Q: The target is the Aspergillus ubiquitin 3 binding protein But2 C-terminal domain-containing protein, possibly a single domain of it: MKLAILVALSTIACATSQSYFVGYDPLKPGPVDPNPFKGLSYGDQFTVARRAQVAPTLYRPKKNPNVLALAPKPPGMALGSVRKATTVDTFEPTRISFACVTDQRGKAVPVNCTVVFEGTQNNHLGIPKIQTAQYTSTPRLQRVDFDGFTNLRALDFTLTEAGKGGMLSQDVTLILDNFGYSVNTN

The starting design is a 69-residue minibinder: MTPLEIKLLEVLMEYKAAKAELKEARREFKRKGFKDPKARARFERAKKEAKRLAKELERLQKQLKRENQ

Predicted structure:
């Protein structure tokens, strides 16, 4: 029937894109709540924290009191995952800022670290995007600009090296802030 | 698949195994109070291997990007 064919052809998907730049200041310290937050679902290893408490020796802008922290939990390393919310088709990270801190005499101080970012895409090969970044213990967060992290359903964070000389005998917390990304819905 | 894409998948599987070993090696090292020399050596090897494979994956992905341009 010609009308039935026309109705099928008139089904138009409305794609939308929304950009975010997240500093976590609207969230209370503690578990990420709400979760999902701005189109992304945060794994249970993430905590919203006050920068003054978890990174007191890092430069602190007046307007950004909170950060996202990924601390090691039993049984091990700082490993975290952020996934698209179920209401979102894909997301595209563009940037994030990070630092690593460890406890020294009751105070969190910066340490060198290497973070591996793994983006799981909806491509037909199933091969994730991989990008590494190094933080060199500066008093500021290290900016990372993502390259080719498009059409993601997940972004994973792995701390593969931390501490002096790459020999880690203490727990290291990954501090994250200034997460720029877009989400797409269809 | 191209030979480069096959290599990427092989290195990816190695990386996933290395990440799992790193997690286990740190768990054991921490369980022994960060004092056992054998657990320390296992953990240090696991860190080095995970970092090596992640860098190799990043290199191969950049190569694939160039070949597709």
């Amino acid at each position: 029937m010609k009308l039935a064919i026309l109705v099928a052809l008139s089904t138009i998907a409305c794609a939308t894109s929304q950009s975010y730049f997240v500093g976590y200041d609207p969230l209370k310290p503690g578990p990420v709540d709400p979760n999902p937050f701005k189109g992304l679902s945060y794994g249970d290893q993430f905590t919203v924290a006050r920068r003054a408490q978890v990174a007191p020796t890092l430069y602190r802008p007046k307007k950004n009191p909170n950060v996202l922290a990924l601390a090691p939990k039993p049984p091990g390393m700082a490993l975290g995952s952020v996934r698209k919310a179920t209401t979102v088709d894909t997301f595209e990270p563009t940037r994030i800022s990070f630092a690593c801190v460890t406890d020294q005499r009751g105070k969190a101080v910066p340490v060198n670290c290497t973070v591996v970012f793994e983006g799981t895409q909806n491509n037909h090969l199933g091969i994730p995007k991989i990008q590494t970044a190094q933080y060199t213990s500066t008093p500021r967060l290290q900016r990372v600009d993502f390259d080719g992290f498009t059409n993601l359903r997940a972004l994973d964070f792995t701390l593969t090296e931390a501490g002096k000389g790459g020999m880690l005998s203490q727990d290291v917390t990954l501090i994250l802030d200034n997460f720029g990304y877009s989400v797409n819905t269809n | 698949m191209t030979p480069l894409e096959i290599k990427l998948l092989e290195v990816l599987m190695e990386y996933k195994a290395a990440k799992a070993e790193l997690k286990e090696a740190r768990r054991e090292f921490k369980r022994k109070g960060f004092k056992d020399p054998k657990a320390r050596a296992r953990f240090e090897r696991a860190k080095k291997e995970a970092k090596r494979l992640a860098k190799e994956l990043e290199r191969l992905q950049k190569q694939l990007k160039r070949e597709n341009q």

Where does it sit?

A: Its two helices lie across target strands bearing Val116, Glu118, Ile130, Thr132 and Thr160, and reach target loops around Met77, Ile127 and Leu168. All structures and binding outcomes here are computed, not measured.

Q: What does p.Glu58Ile do?

A: Glu58, on the binder's second helix, rests against target Gln131 and hydrogen-bonds to Thr132. With isoleucine, predicted binding is weaker, so the start remains the reference, the best design so far. No reliable pose emerges, but isoleucine's inability to make that hydrogen bond is a likely cause.

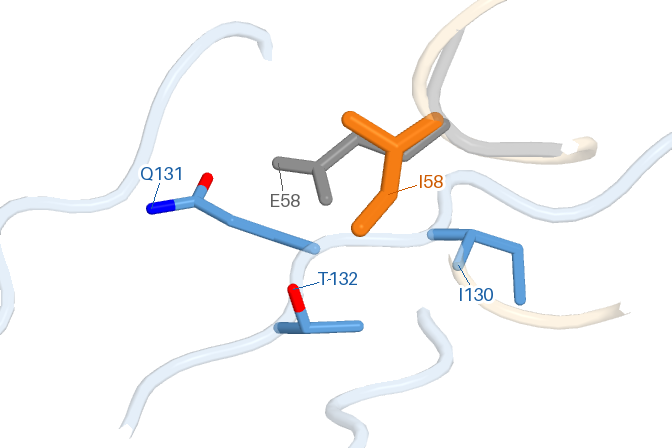
The p.Glu58Ile variant is overlaid on the reference pose, with the old side chain gray, the new one orange, and target Ile130, Gln131 and Thr132 blue. These views use one predicted model apiece and draw its polar contacts as dashes; the discussion ignores those that don't recur across predictions.

Q: And p.Leu57Phe, next door?

A: Leu57 lies against target Ile130. Predicted binding is improved, and this variant becomes the reference. Phenylalanine keeps that contact and binder Tyr15 now reaches Ile130 too, though binder Gln61 loses its hydrogen bond to the target's Pro128 backbone. The larger ring may fill out this hydrophobic patch.

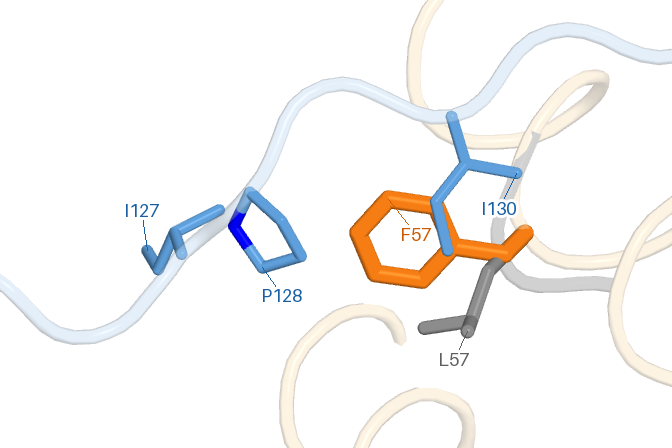
Mutation p.Leu57Phe appears beside target Ile127, Pro128 and Ile130.

Q: How about p.Lys47Arg?

A: Lys47, on the second helix, touches target Thr160. The variant is far less likely to bind, by the model, and has no dependable pose. Since the charge is unchanged, arginine's broader tip may be hard to accommodate.

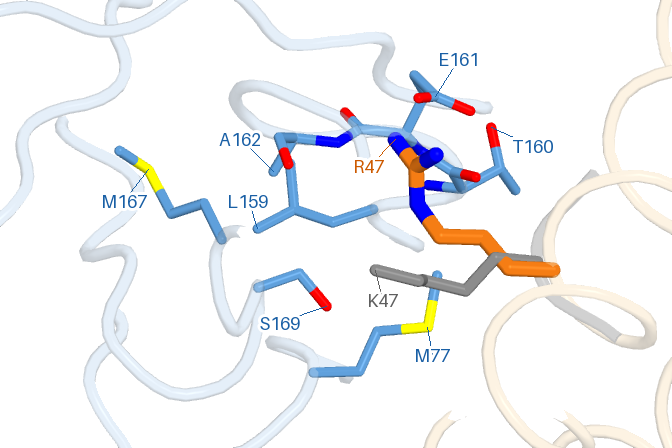
The p.Lys47Arg variant is overlaid on the reference pose near target Met77, Thr160 and Glu161.

Q: What happens with p.Lys30Leu, p.Arg40Met and p.Phe57Val together?

A: Lys30, on the first helix, meets target Pro74. On the second, Arg40 has no lasting partner and Phe57 covers target Ile130. Predicted binding is reduced, and the binder's placement is uncertain. Valine may be too short to cover Ile130, but any of the three mutations could be responsible.

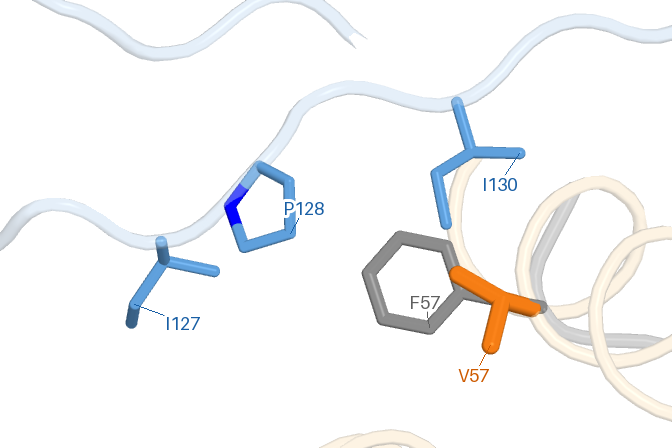
Mutation p.Phe57Val is shown with target Ile127, Pro128 and Ile130.

Q: And p.Phe34Ile, p.Glu44Gln, p.Lys48Leu and p.Glu58Leu?

A: Phe34, in the binder's loop, grazes target Pro75, Leu168 and Gln170. Glu44 brushes target Gly165 and Met167, and Lys48 skims target Thr160. Glu58 hydrogen-bonds to both backbone and side chain of target Thr132. Predicted binding is much weaker, with no convincing pose. Losing the glutamate plausibly contributes, though its effect is not isolated here.

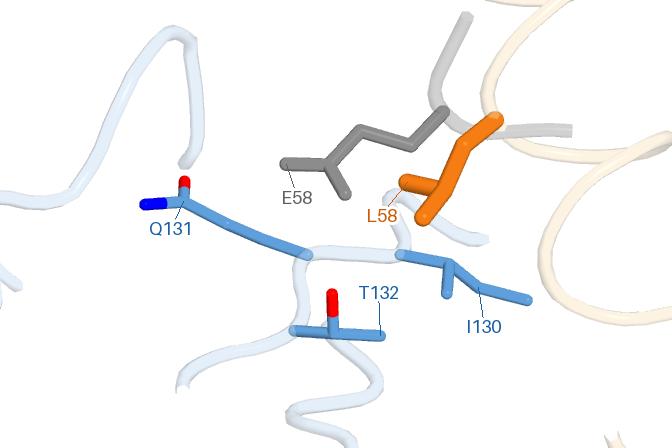
Mutation p.Glu58Leu appears with target Ile130, Gln131 and Thr132.

Q: What about p.Glu58His alone?

A: This replaces the same partner of target Gln131 and Thr132. Predicted binding is greatly reduced, and the model cannot place the binder reliably. Polarity alone seems insufficient: histidine can hydrogen-bond, but probably lacks the reach and geometry of glutamate's carboxylate.

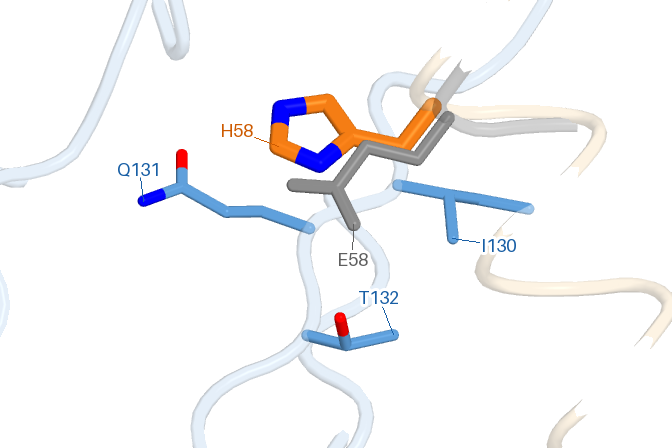
Target Ile130, Gln131 and Thr132 are drawn around p.Glu58His.

Q: What does p.Arg40Ile do?

A: Arg40 makes no consistent contact with the target. With isoleucine, the design is far less likely to bind, by the model, and no clear pose emerges. The contacts do not explain this.

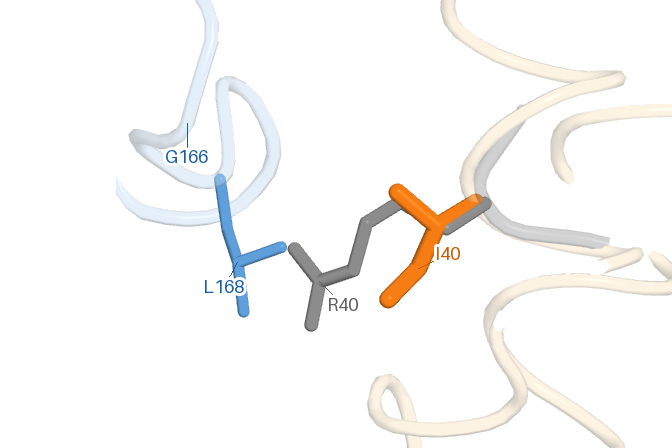
The p.Arg40Ile variant is overlaid on the reference pose near target Gly166 and Leu168.

Q: How do p.Lys30Gln, p.Ala50Phe and p.Lys55Ile fare?

A: Lys30 leans on target Pro74. On the second helix, Ala50 only just reaches target Thr160, and Lys55 grazes target Thr132 and Gln134. Predicted binding is much stronger, and all three join Phe57 in the new reference.

Phe50 spreads across target Val116, Thr158 and Thr160, Ile55 settles against target Thr132, and Gln30 only brushes Pro74. Binder Tyr15 gains packing and a hydrogen bond with target Glu118, and binder Leu12 reaches target Ile127. Valine and threonine offer methyl groups that a phenyl ring can bury, which may explain much of the gain, but the credit belongs to the set.

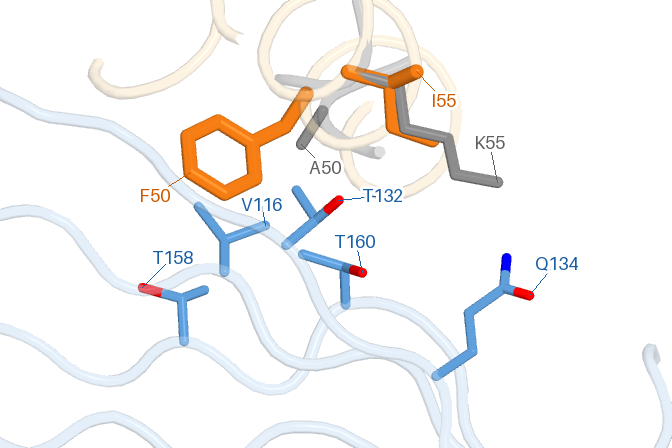
Mutations p.Ala50Phe and p.Lys55Ile appear with target Val116, Thr132, Gln134, Thr158 and Thr160.

Q: And p.Lys19Arg?

A: Lys19, on the first helix, forms salt bridges with target Glu118 and Asp156. Predicted binding is essentially unchanged, so the reference keeps lysine. Arginine makes the same bridges, suggesting that either positive side chain suits this acidic pair. Elsewhere, binder Lys47 gains a hydrogen bond to target Ser169, while binder Leu22 leaves target Met77.

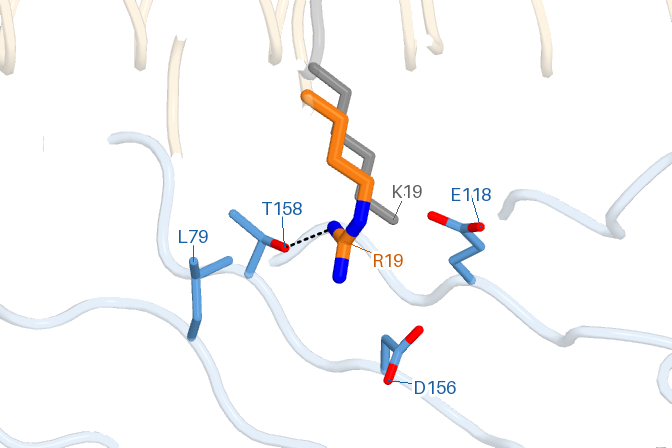
Mutation p.Lys19Arg is shown with target Leu79, Glu118, Asp156 and Thr158.

Q: What about p.Phe50Asn, p.Lys51Leu and p.Ala54Tyr?

A: Phe50 covers target Val116, Thr158 and Thr160. Lys51 touches target Thr114 and forms a salt bridge with Glu161, while Ala54 sits against target Val116. Predicted binding is sharply reduced, leaving no trustworthy pose. Asparagine probably gives up the ring's packing and tyrosine may crowd Val116, though the effects cannot be separated.

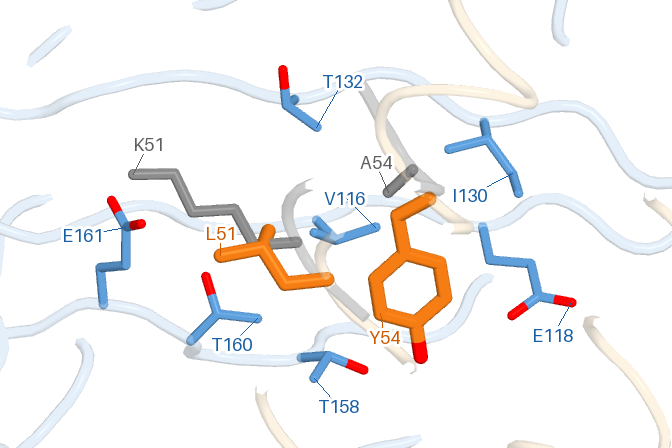
Mutations p.Ala54Tyr and p.Lys51Leu appear near target Val116, Ile130, Thr160 and Glu161.

Q: What happens with p.Glu58Tyr?

A: In this reference, Glu58 lies along target Ile130 and Gln131 and hydrogen-bonds to Thr132. Predicted binding is weaker. Tyrosine preserves the packing but not the hydrogen bonds, and binder Gln61 loses a bond to the target's Pro128 backbone that this reference has. Together with the other replacements at 58, this suggests that packing cannot substitute for glutamate's hold on Thr132.

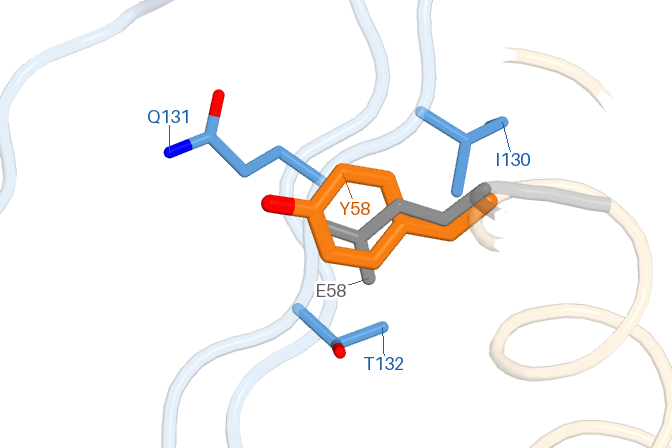
Mutation p.Glu58Tyr is drawn beside target Ile130, Gln131 and Thr132.

Q: And p.Ala54His?

A: Ala54 presents its methyl group to target Val116. Histidine makes the design much less likely to bind, by the model, with no settled pose. The helix probably passes too close to the strand for a ring to fit, consistent with the variant carrying Tyr54.

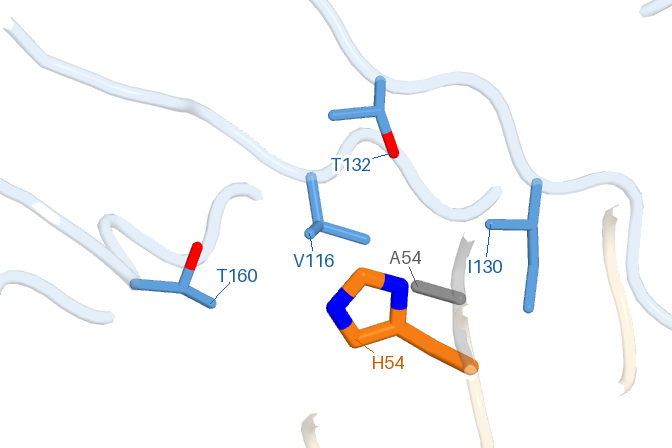
Target Val116, Ile130, Thr132 and Thr160 are shown around p.Ala54His.

Q: How about p.Leu12Gln, p.Glu44Asn and p.Phe50Trp?

A: Leu12, on the first helix, contacts target Ile127 and Pro128. Glu44 has no regular partner, and Phe50 covers target Val116, Thr158 and Thr160. Predicted binding is far weaker. Gln12 retains only Pro128, Asn44 stays unengaged, and Trp50 touches the same residues as phenylalanine. Binder Lys51 loses target Thr114, while Glu58 adds packing against target Thr132. A polar residue beside the hydrophobic loop, tryptophan's bulk, or both could be at fault.

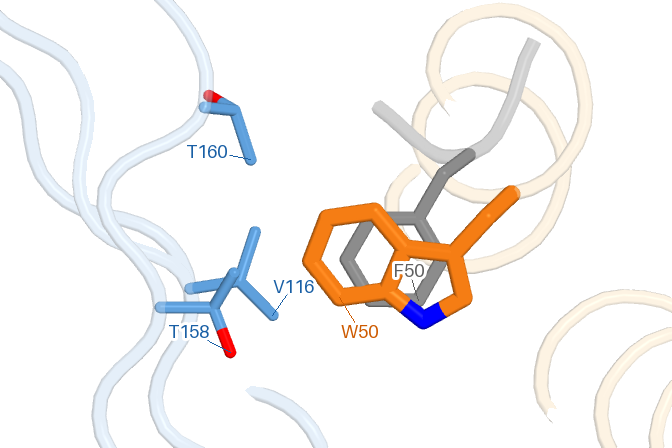
Mutation p.Phe50Trp appears with target Val116, Thr158 and Thr160.

Q: What do p.Leu8Ile, p.Leu12Ala, p.Lys51Leu and p.Phe57Leu do?

A: Leu8 has no stable contact in this reference, and Leu12 meets target Ile127 and Pro128. Lys51 touches target Thr114 and pairs with Glu161, while Phe57 rests on target Ile130. Predicted binding is stronger, and the reference takes all four mutations.

Ile8 and Ala12 both touch target Ile127, and binder Tyr15 picks up target Pro128. Leu51 lies against Thr114 and Glu161 without the salt bridge, and Leu57 keeps Ile130. The smaller residue at 12 may let the first helix fit the target loop more closely. Phenylalanine at 57 is favored in the earlier single comparison, so returning to leucine need not help in itself.

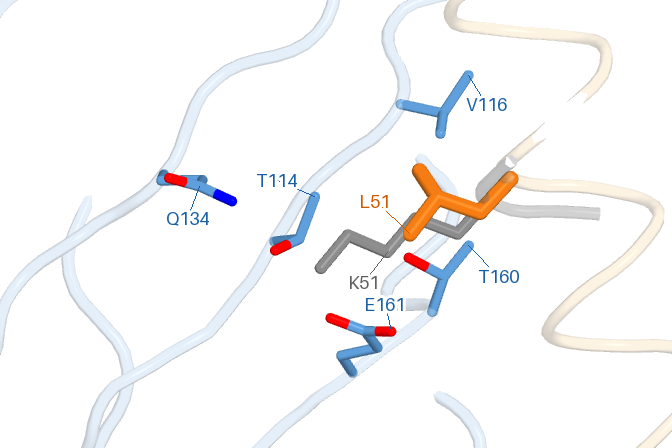
Mutation p.Lys51Leu is shown near target Thr114, Val116, Thr160 and Glu161.

Q: And p.Lys16Ala, p.Leu51Thr, p.Leu57Ile and p.Gln61His?

A: Lys16 hydrogen-bonds to the backbone of target Gly126. Leu51 contacts target Thr114 and Glu161, and Leu57 target Ile130. Gln61 bonds to the target backbone at Pro128 and Ile130 while touching Lys129. Predicted binding is greatly reduced.

Ala16 makes no lasting contact, and His61 keeps only Lys129. Thr51 trades its packing for a hydrogen bond to target Thr160. Ile57 still meets Ile130, but binder Glu58 no longer does. The lost backbone bonds are a plausible cause, since they demand precise geometry, though no mutation is isolated.

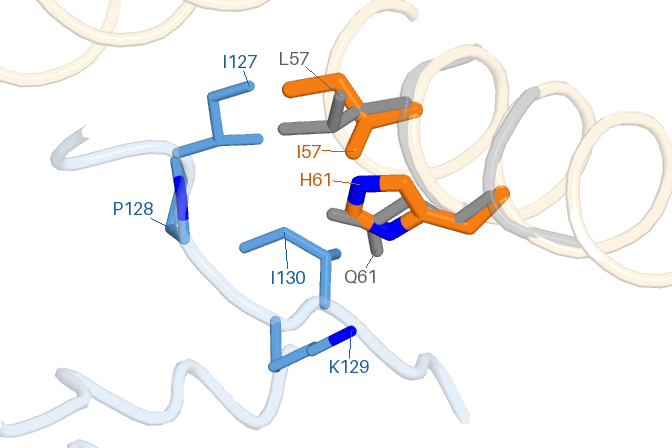
Mutations p.Gln61His and p.Leu57Ile appear with target Ile127, Pro128, Lys129 and Ile130.

Q: What about p.Leu22Lys, p.Arg26Gly, p.Gln30Ala and p.Leu64Asn?

A: Along the first helix, Leu22 touches target Met77, Arg26 target Met77 and Leu79, and Gln30 target Pro74. Leu64, on the second, has no steady partner. Predicted binding is about the same, and the reference stands.

Lys22 merely grazes target Gly76, Thr158 and Leu159, Gly26 brushes target Pro75, and Ala30 and Asn64 are unengaged. Binder Phe34 gains target Gln170, while Lys47 loses target Met77. The packing given up here seems to contribute little.

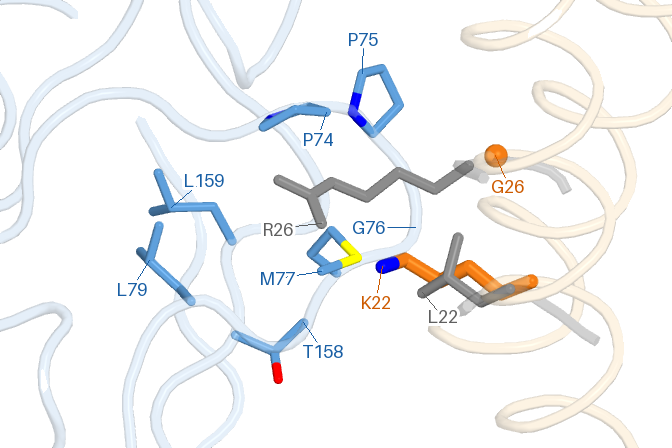
Mutations p.Arg26Gly and p.Leu22Lys are drawn near target Pro75, Gly76, Met77 and Leu79.

Q: Which design ranks highest overall?

A: The one carrying p.Leu8Ile, p.Leu12Ala, p.Lys30Gln, p.Ala50Phe, p.Lys51Leu and p.Lys55Ile, with a confidently modelled interface and much stronger predicted binding than the start: MTPLEIKILEVAMEYKAAKAELKEARREFQRKGFKDPKARARFERAKKEFLRLAIELERLQKQLKRENQ

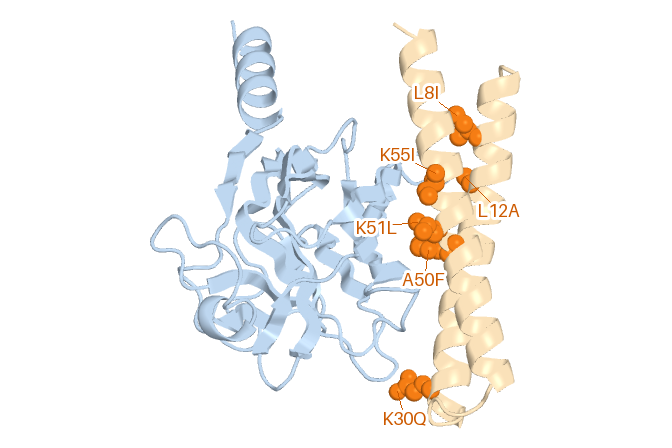
The whole complex shows the target in pale blue and the binder in pale orange, with side chains that differ from the start as orange spheres.

Q: What does this target want from a binder?

A: The predictions favor a hydrophobic face on the second helix: phenylalanine at 50 over target Val116, Thr158 and Thr160, a small alanine at 54, and leucine or phenylalanine at 57 against target Ile130. Leu51, Ile55 and nonpolar residues at 8 and 12, the latter pair beside target Ile127, are favored as parts of combinations.

Around that face, they favor specific polar partners: Glu58 for target Thr132, Gln61 and Lys16 for the target backbone, Tyr15 for target Glu118, and a positive charge at 19 for target Glu118 and Asp156. Binder positions 22, 26, 30 and 64 appear tolerant.

They argue against replacing Glu58, putting a ring at 54, arginine at 47 or, for unexplained reasons, isoleucine at 40. Less certainly, they also disfavor glutamine at 12, asparagine or tryptophan at 50, and histidine at 61.